Target, a thioredoxin-like fold domain-containing protein from bacteria: MGLFSKKKPEPVNARVKVLGPGCKKCQAMEKTVTTALAELGSTEEVAHVTDFPDIVAYGVMSTPALVIDEEVVSVGKALSVADAKQILSDKLG

Starting nanobody, numbered sequentially along its chain: EVQLVESGGGLVQPGGSLTLSCAASGFTFSINQMAWYRQAPGKKRELVAGIDSGGSTGYMDSVKGRFTISRDNAKNSVYLQMNSLRAEDTAVYYCATSLEGDYESEIVWGQGTLVTVSS

Folding the sequences together gives this model.
């Protein structure tokens, strides 16, 4: 373990979650959402839920998926930063 | 052509059990996740259970502990064991898979099999 660990605990109570097993599309979604939050001036953290049982518990089959305040708002498609900003602005207020 | 054919539905009393089967063809079954959905009259189709290519399973809370999804890659088949059935489990059950595209995925459905739970 170096001074800075690569693994951080996922935020347990994160309002914004990306669901997916860590594929390239899932990584791209996380990056898109993080960029969108920064452009909105938001300090919300993004959790990445990777365990299949947890993903299914949200009622989704297709990944990556975006969850905001426990509501699934996007499944199975790539989002642009502009689309992500729209969704995040609408849901986070 | 992707085909999913469900079977095993029927009429059963509350507390009873059924096993649903789904025969799949037209895609590489062993690398795709599979799922069961259900649709009760007048309601939206909802996910019930899923199983990934490695055999990891997930369940909606409403069926956890009562339903078990499994797969047999040699037979290109997925199964749903339903135990302790309740009237609210009455629905048409659909086998499903997600087919990946470059920018979005598509869910492919079977024709469904009716499960009726009635005293």
């Amino acid at each position: 373990m170096g001074l800075f660990s690569k693994k951080k605990p996922e935020p347990v109570n994160a309002r914004v979650k990306v669901l997916g097993p860590g594929c390239k599309k899932c990584q791209a979604m996380e990056k898109t959402v993080t960029t969108a939050l920064a452009e909105l001036g938001s300090t919300e953290e993004v959790a990445h839920v990777t365990d299949f049982p947890d993903i299914v518990a949200y009622g989704v089959m297709s990944t990556p998926a975006l969850v905001i305040d426990e509501e699934v708002v996007s499944v199975g498609k790539a989002l642009s930063v502009a689309d992500a900003k729209q969704i995040l602005s609408d849901k986070l207020g | 052509e992707v085909q999913l054919v469900e079977s095993g539905g029927g009429l059963v009393q509350p507390g009873g059990s059924l096993t649903l089967s789904c025969a799949a063809s037209g895609f590489t079954f062993s690398i795709n996740q599979m799922a069961w959905y259900r649709q009760a009259p007048g309601k939206k189709r909802e996910l019930v259970a899923g199983i990934d290519s490695g055999g990891s399973t997930g369940y909606m809370d409403s069926v956890k502990g009562r339903f078990t999804i499994s797969r047999d890659n040699a037979k290109n088949s997925v199964y749903l064991q339903m135990n302790s059935l309740r009237a609210e489990d009455t629905a048409v059950y659909y086998c499903a898979t997600s087919l990946e595209g470059d920018y979005e995925s598509e869910i492919v459905w079977g024709q469904g099999t009716l499960v009726t739970v009635s005293s």

All structures and binding effects described here are computed predictions, not laboratory measurements.

## Design 1: S56D+G58L+Y59D

In CDR2 of the starting nanobody, the first reference, S56 rests against target F52, while G58 and Y59 graze the helix around target V56. In terms of predicted binding, S56D+G58L+Y59D is a large step backward. No reliable binding arrangement emerges. Leucine may crowd the helix, and two carboxylates may suit its nonpolar face poorly, but these effects cannot be separated.

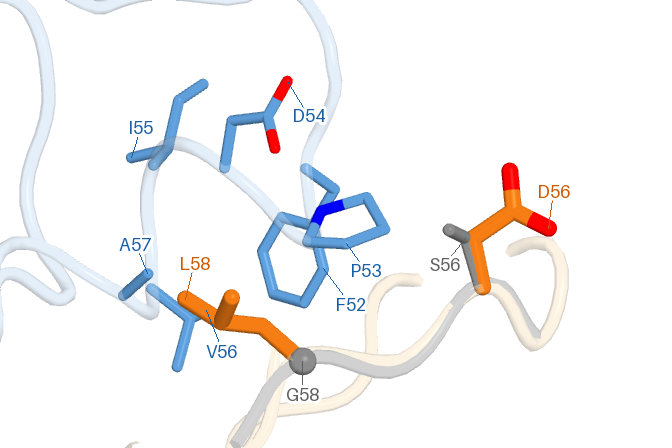
G58L and S56D are overlaid on the reference pose near target F52 and V56, with old side chains gray, new ones orange and target residues blue. The close-ups each come from a single predicted structure, whose polar contacts are dashed; a bond that most other predictions lack is treated as absent in the text.

## Design 2: M34W+G58L+T97R+S105N

Binder M34 (CDR1) and T97 (CDR3) lightly touch target M61, G58 borders the helix, and S105 (CDR3) hydrogen-bonds to target S62 and G76. In this variant, the binder's modelled hold is far weaker. Its placement is uncertain. G58L, shared with design 1, is a suspect, although any of the enlarged side chains could contribute.

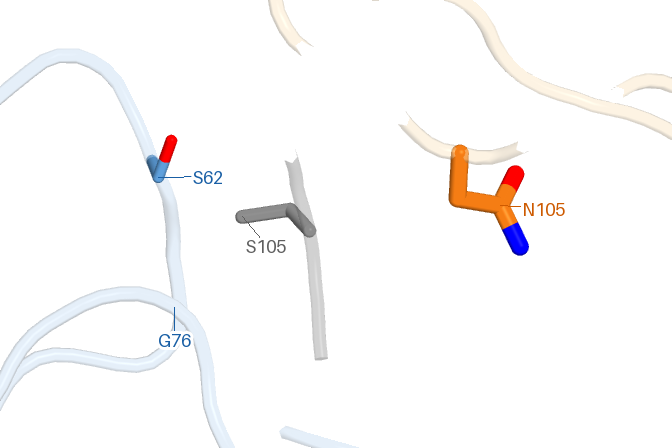
S105N is overlaid on the reference pose beside target S62 and G76.

## Design 3: Q33I+G50W

Binder Q33 (CDR1) lies against target M61 and hydrogen-bonds to its backbone, while G50 (CDR2) skims target F52 and V56. Our model estimates that Q33I+G50W greatly diminishes binding. The complex is poorly defined. Isoleucine cannot make glutamine's side-chain hydrogen bond, and tryptophan probably needs more room than the glycine site offers.

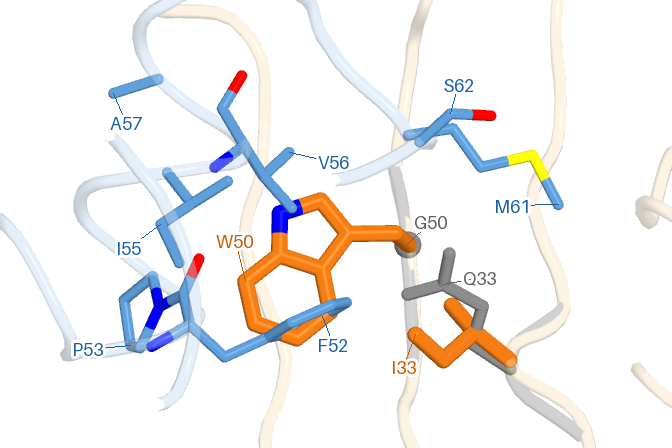
Q33I and G50W are overlaid on the reference pose near target F52, V56 and M61.

## Design 4: D52V+T97F

Binder D52 (CDR2) contacts target F52, and T97 sits at the edge of target M61. D52V+T97F is predicted to leave the binder about as potent as the reference. Valine keeps the ring contact, suggesting that charge is unnecessary there, while F97 finds no steady partner. Nearby gains and losses may cancel: binder L47 reaches target M61 as binder Y37 and S98 release it.

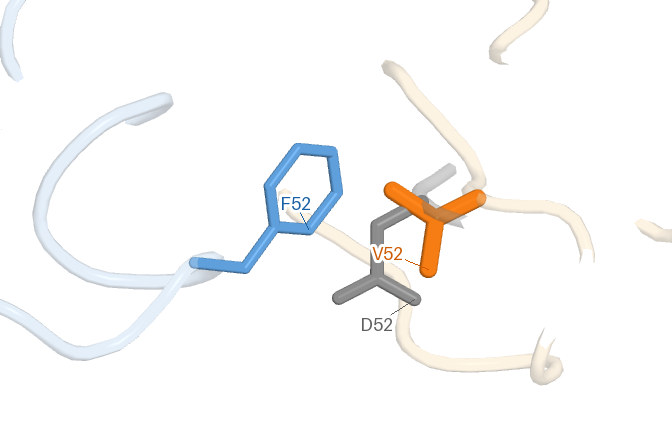
D52V is shown beside target F52.

## Design 5: T57D+G58Q+A96V+D102Y

The original contacts are all marginal: binder T57 and G58 with target F52 and P53, and CDR3 residues A96 and D102 with target M61 and K25, respectively. The computed outcome is strongly negative for binding. No dependable pose results. Crowding at binder position 58 is again plausible, this time from a polar side chain.

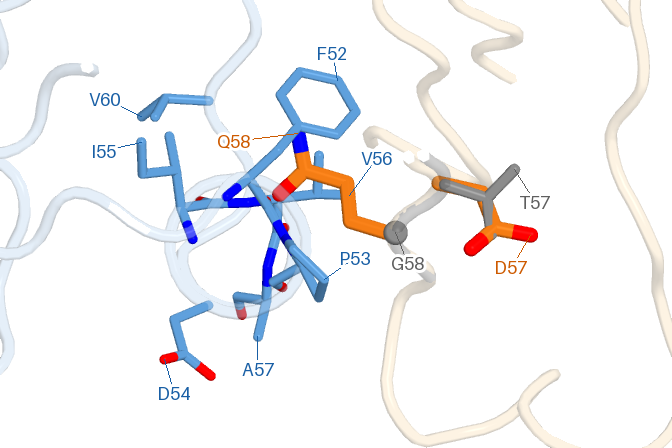
G58Q and T57D are overlaid on the reference pose near target F52, P53 and V56.

## Design 6: D52N+S56T

Binder D52 and S56 both lean on target F52. Should D52N+S56T be made, recognition of the target is expected to improve. Both new residues keep that contact, and T56 also reaches target P53. Threonine's extra methyl group plausibly covers more of the nonpolar helix face, though removing the aspartate charge may also help. This design becomes the reference.

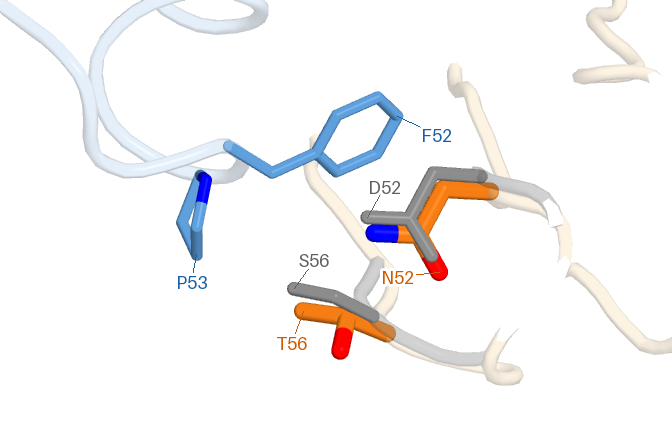
S56T and D52N are shown with target F52 and P53.

## Design 7: Q33N+N52D+T56S+S105A

Binder Q33, N52 and T56 contact target F52, with Q33 also bonding to the backbone of target M61, and S105 pairs backbone to backbone with target G76. For predicted binding, the combination is neither a gain nor a loss. The shorter N33 and S56 make only faint contacts, and D52 keeps its own. Binder A105 retains the backbone bond and fits against target G76, perhaps offsetting the losses.

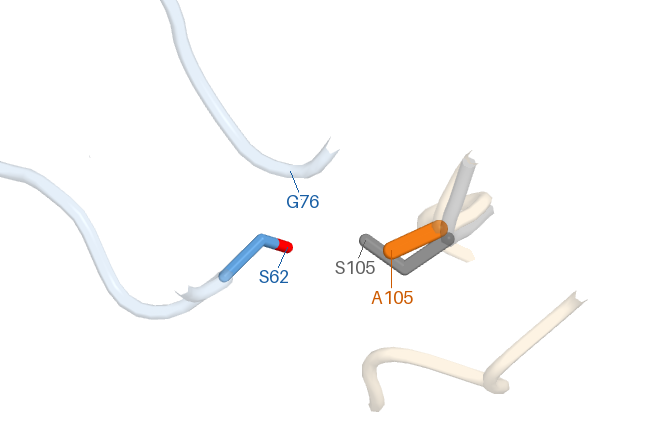
S105A is shown with target S62 and G76.

## Design 8: A96M+D102W

Binder A96 grazes target M61, and D102 grazes target K25. In the A96M+D102W variant, the predicted hold on the target is essentially unchanged. Neither larger side chain gains a firm contact. Polar links from CDR3 to target K25 and S62 disappear, so the contacts do not readily explain the neutral result.

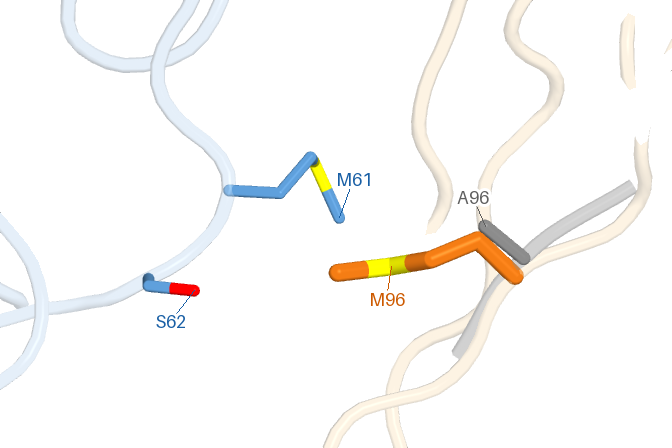
A96M is shown near target M61 and S62.

## Design 9: T56G+S105V

Binder T56 covers target F52 and P53, and S105 bonds to the backbone of target G76. Our model estimates that T56G+S105V diminishes binding. Glycine gives up most of the helix contact, a likely cost. Valine keeps the backbone bond and presses against target S62 and G76, but binder S98 loses its bond to target S62 and binder Y37 leaves target M61, so either substitution could be responsible.

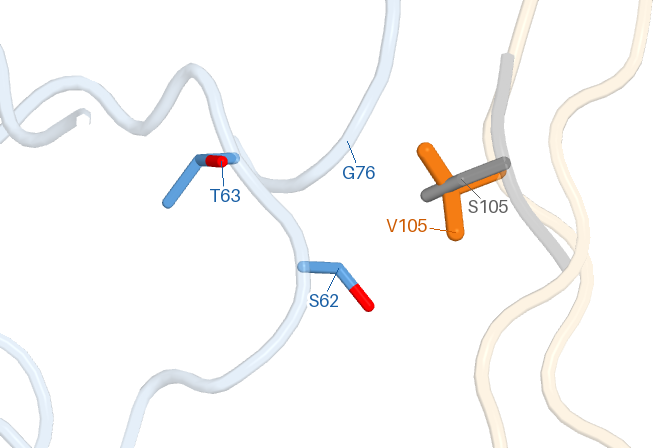
S105V is shown with target S62, T63 and G76.

## Design 10: G50S+N52M+G58F+E104Q

Binder G50 and G58 skim the target helix, N52 contacts target F52, and E104 (CDR3) lies along target K77. These substitutions are predicted to render the binder far less potent. It takes up no clear position. Phenylalanine in place of glycine fits the crowding explanation, and removing a negative charge beside a lysine could add to the cost.

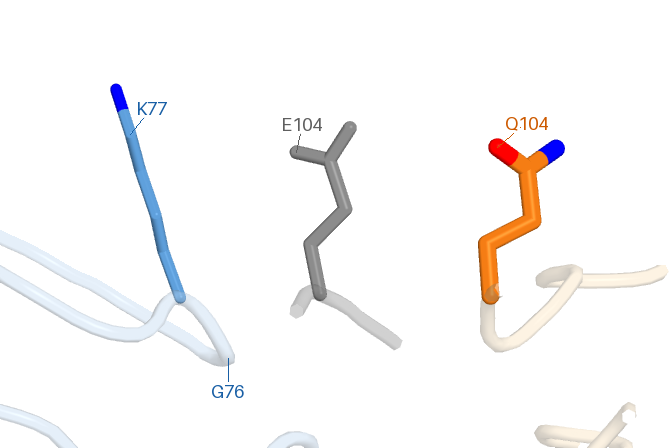
E104Q is overlaid on the reference pose near target G76 and K77.

## Design 11: T56I+D102H

Binder T56 rests on target F52 and P53, while D102 only brushes target K25. Against the reference, the computed outcome is flat for binding. Both new residues reproduce the old contacts. Isoleucine shares threonine's branched shape but lacks its hydroxyl, suggesting that shape matters more than hydrogen bonding at binder position 56.

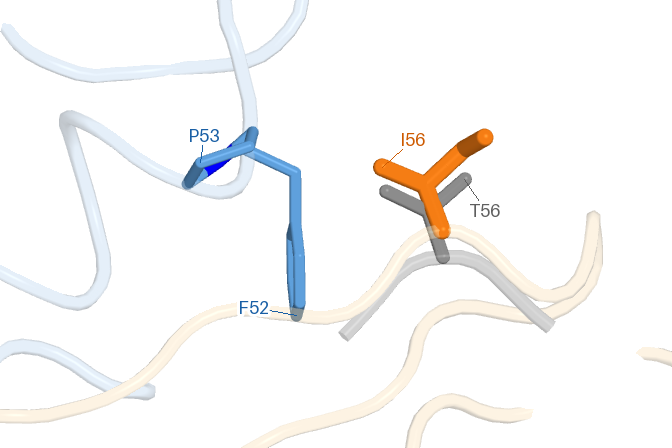
T56I is shown with target F52 and P53.

## Design 12: N52D+T56S+Y103I+I107E

Binder N52 and T56 contact the target helix. In CDR3, Y103 pairs with the backbone of target A78, and I107 grazes target S62. With these substitutions, recognition is expected to deteriorate. Binder E107 gains a hydrogen bond to target S62, but S56 loosens from the helix, and I103 bonds to target K25 instead of A78. Binder Y37, S98 and G101 also lose contacts, suggesting that a shifted CDR3 adds to the cost.

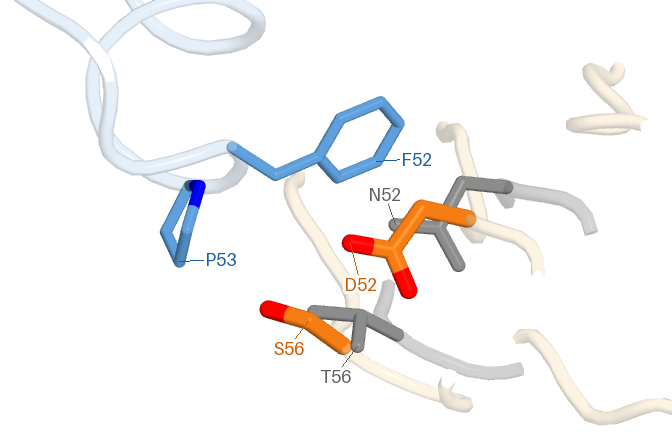
T56S and N52D are shown with target F52 and P53.

## Design 13: G101Q+S105N+I107E

Binder G101 and S105 bond through their backbones to target K25 and G76, respectively, and I107 lies just within reach of target S62. In terms of predicted binding, this CDR3 combination is an improvement. Both backbone bonds persist, N105 adds hydrogen bonds to target S62 and the T63 backbone, and E107 also bonds to target S62. This polar network probably outweighs the contact lost between binder Y37 and target M61. The design becomes the reference.

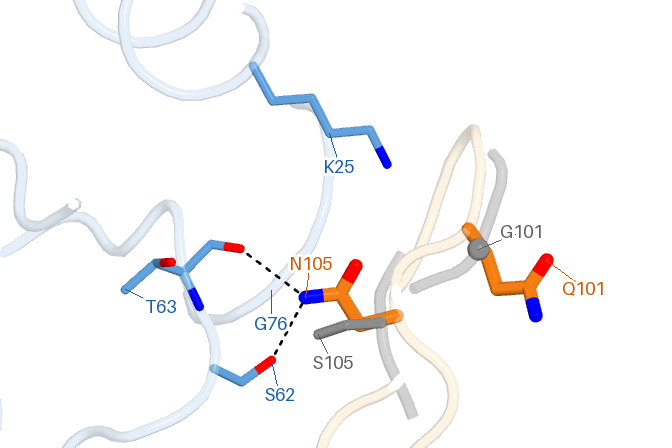
S105N and G101Q are shown with target K25, S62, T63 and G76.

## Design 14: I51V+D102Q

Binder I51 (CDR2) lightly touches target F52 and M61, as D102 does target K25 and A78. In the I51V+D102Q variant, the modelled hold is about the same. Both replacements stay peripheral, which suggests that neither position contributes much directly.

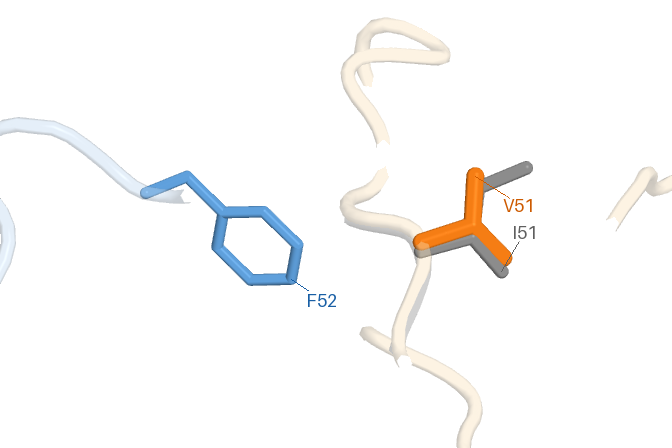
I51V is shown near target F52.

## Design 15: G50R+N105D

Binder G50 borders target F52, V56 and M61, while N105 hydrogen-bonds to target S62, T63 and G76. Our model estimates that G50R+N105D sharply diminishes binding. The binder cannot be placed reliably. Arginine may not fit the glycine site, and aspartate replaces a hydrogen-bond donor with a charge that may be costly to bury.

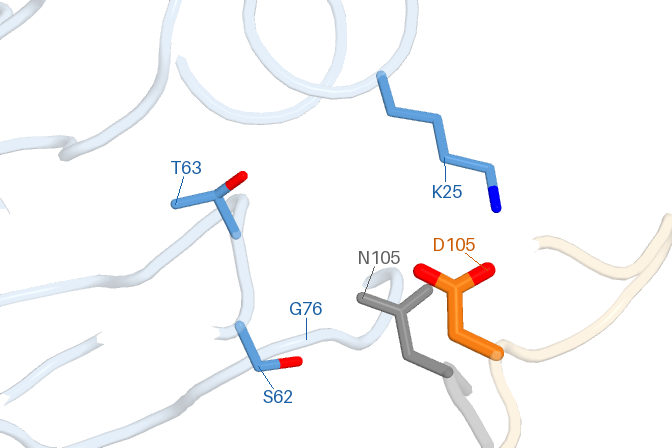
N105D is overlaid on the reference pose near target K25, S62, T63 and G76.

## Design 16: A35L+G58A+Y103F

Binder A35 (CDR1) contacts target M61, G58 skims the helix, and Y103 pairs with the backbone of target A78. A35L+G58A+Y103F is predicted to make the binder less potent. L35 and F103 preserve their contacts, and A58 presses on target F52, P53 and V56. Binder Y37 gains contacts, but framework L47 loses target V60 and M61, and binder Q33 shifts toward target F52. Added bulk at position 35 or 58 may displace these neighbours.

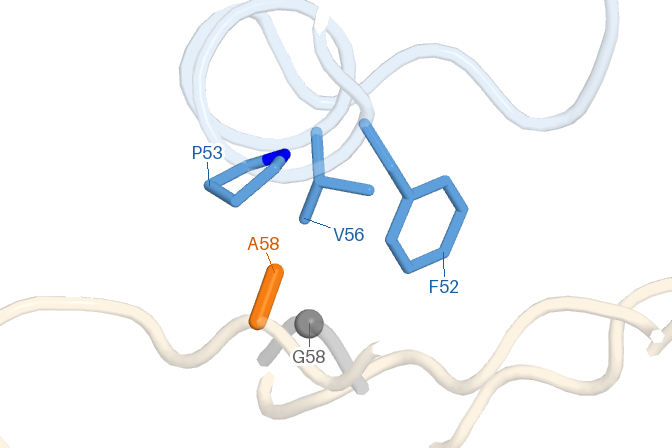
G58A is shown with target F52, P53 and V56.

## Design 17: Q33M+Q101G+N105A+E106K

Binder Q33 bonds to the backbone of target M61, Q101 to target K25, and N105 to target S62, T63 and G76. Binder E106 has no steady partner. The computed outcome is positive for binding, and this design becomes the reference.

Binder M33 trades a hydrogen bond for packing across target F52 and M61. Binder G101 and A105 keep their backbone bonds, and K106 remains unengaged. Binder Y37, A96 and S98 close around target M61, while binder A35 and M60 lose contacts. Better enclosure of the target methionine may explain the gain, though no substitution is tested alone.

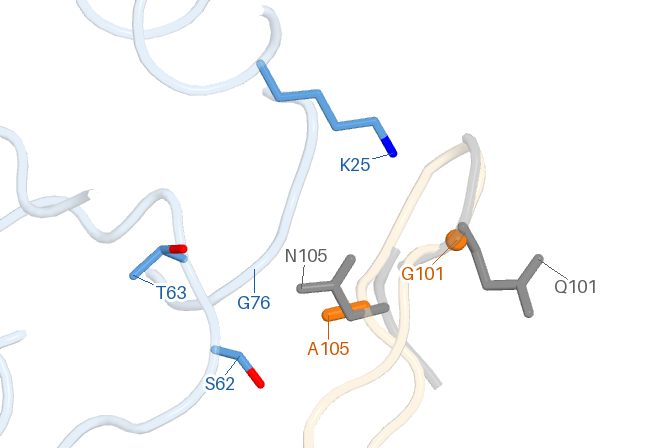
N105A and Q101G are shown with target K25, S62, T63 and G76.

## Design 18: I51Y+N52L+G58L+T97D

Binder N52 rests on target F52, I51 and G58 graze the same helix, and T97 brushes target M61. Should these substitutions be made, predicted recognition deteriorates severely. No well-defined complex forms. As in the other designs carrying G58L, lack of room beside the helix is a plausible cause.

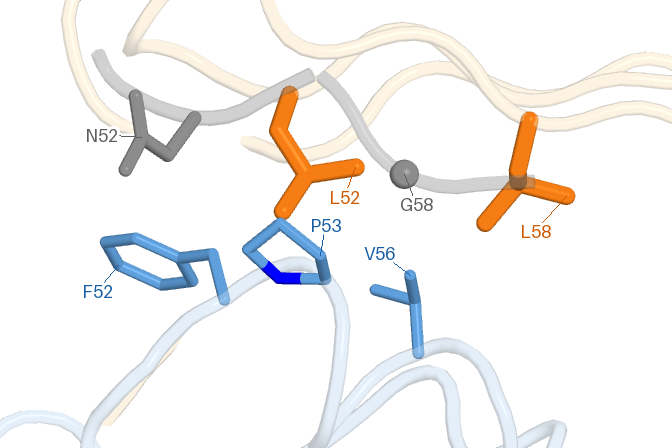
G58L and N52L are shown with target F52, P53 and V56.

## Design 19: G50A+E100R+A105D+E107A

Binder G50 skims the helix. In CDR3, E100 forms a salt bridge with target K25, A105 sits against target G76, and E107 contacts target M61 and bonds to target S62. In terms of predicted binding, this set is a large step backward. Binder R100 puts a positive charge beside target K25, and A107 cannot bond to target S62. A new salt bridge from binder D105 to that lysine apparently fails to compensate, and binder A50, now against target F52 and V56, may crowd the helix.

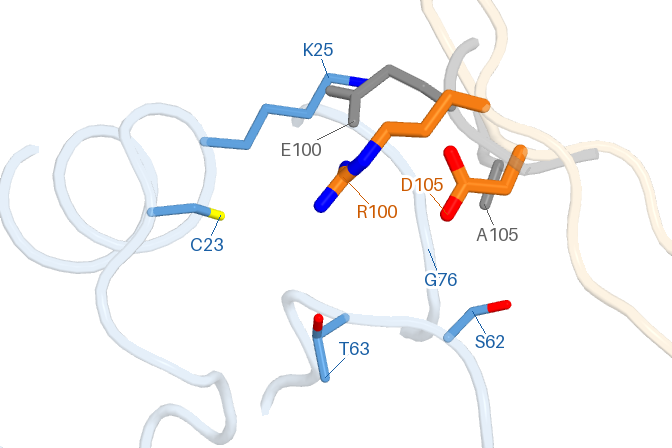
A105D and E100R are shown with target K25, S62, T63 and G76.

## Final design and target preferences

Design 17 is the best overall, with far better predicted binding than the start, from which it differs by Q33M+D52N+S56T+S105A+E106K+I107E.

Final sequence: EVQLVESGGGLVQPGGSLTLSCAASGFTFSINMMAWYRQAPGKKRELVAGINSGGTTGYMDSVKGRFTISRDNAKNSVYLQMNSLRAEDTAVYYCATSLEGDYEAKEVWGQGTLVTVSS

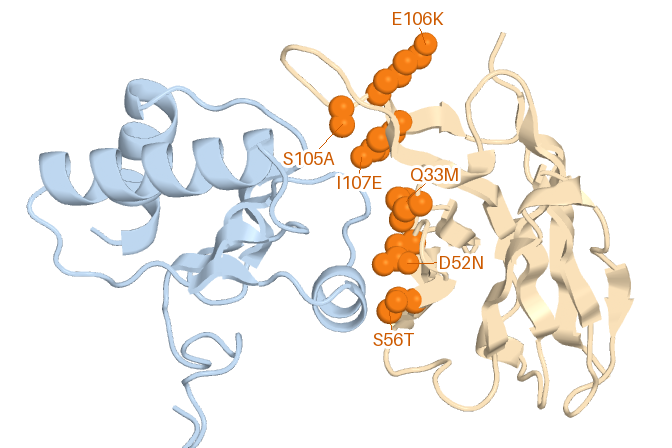
The final complex is shown with the target pale blue, the binder pale orange and side chains that differ from the start as orange spheres.

The predictions favor close, largely nonpolar packing around target M61 and the helix carrying target F52, P53 and V56. A flexible methionine at binder position 33 spans both sites, and binder Y37, A96, S98 and W109 help surround target M61. Binder L47, N52 and a branched residue at 56, threonine or isoleucine, cover the helix.

Along CDR3, they favor glutamates at 100 and 107 to meet target K25 and S62, with backbone bonds from binder positions 101, 103 and 105 to target K25, A78 and G76, respectively. A compact, neutral alanine or asparagine suits position 105, while changes at 102 bring no evident benefit.

The predictions argue against a positive charge at binder position 100, aspartate at 105 and glycine at 56, although each appears only alongside other substitutions. Most consistently, they favor keeping glycine at binder positions 50 and 58: every design that replaces either is predicted to bind more weakly, probably because the target helix leaves little room for a side chain.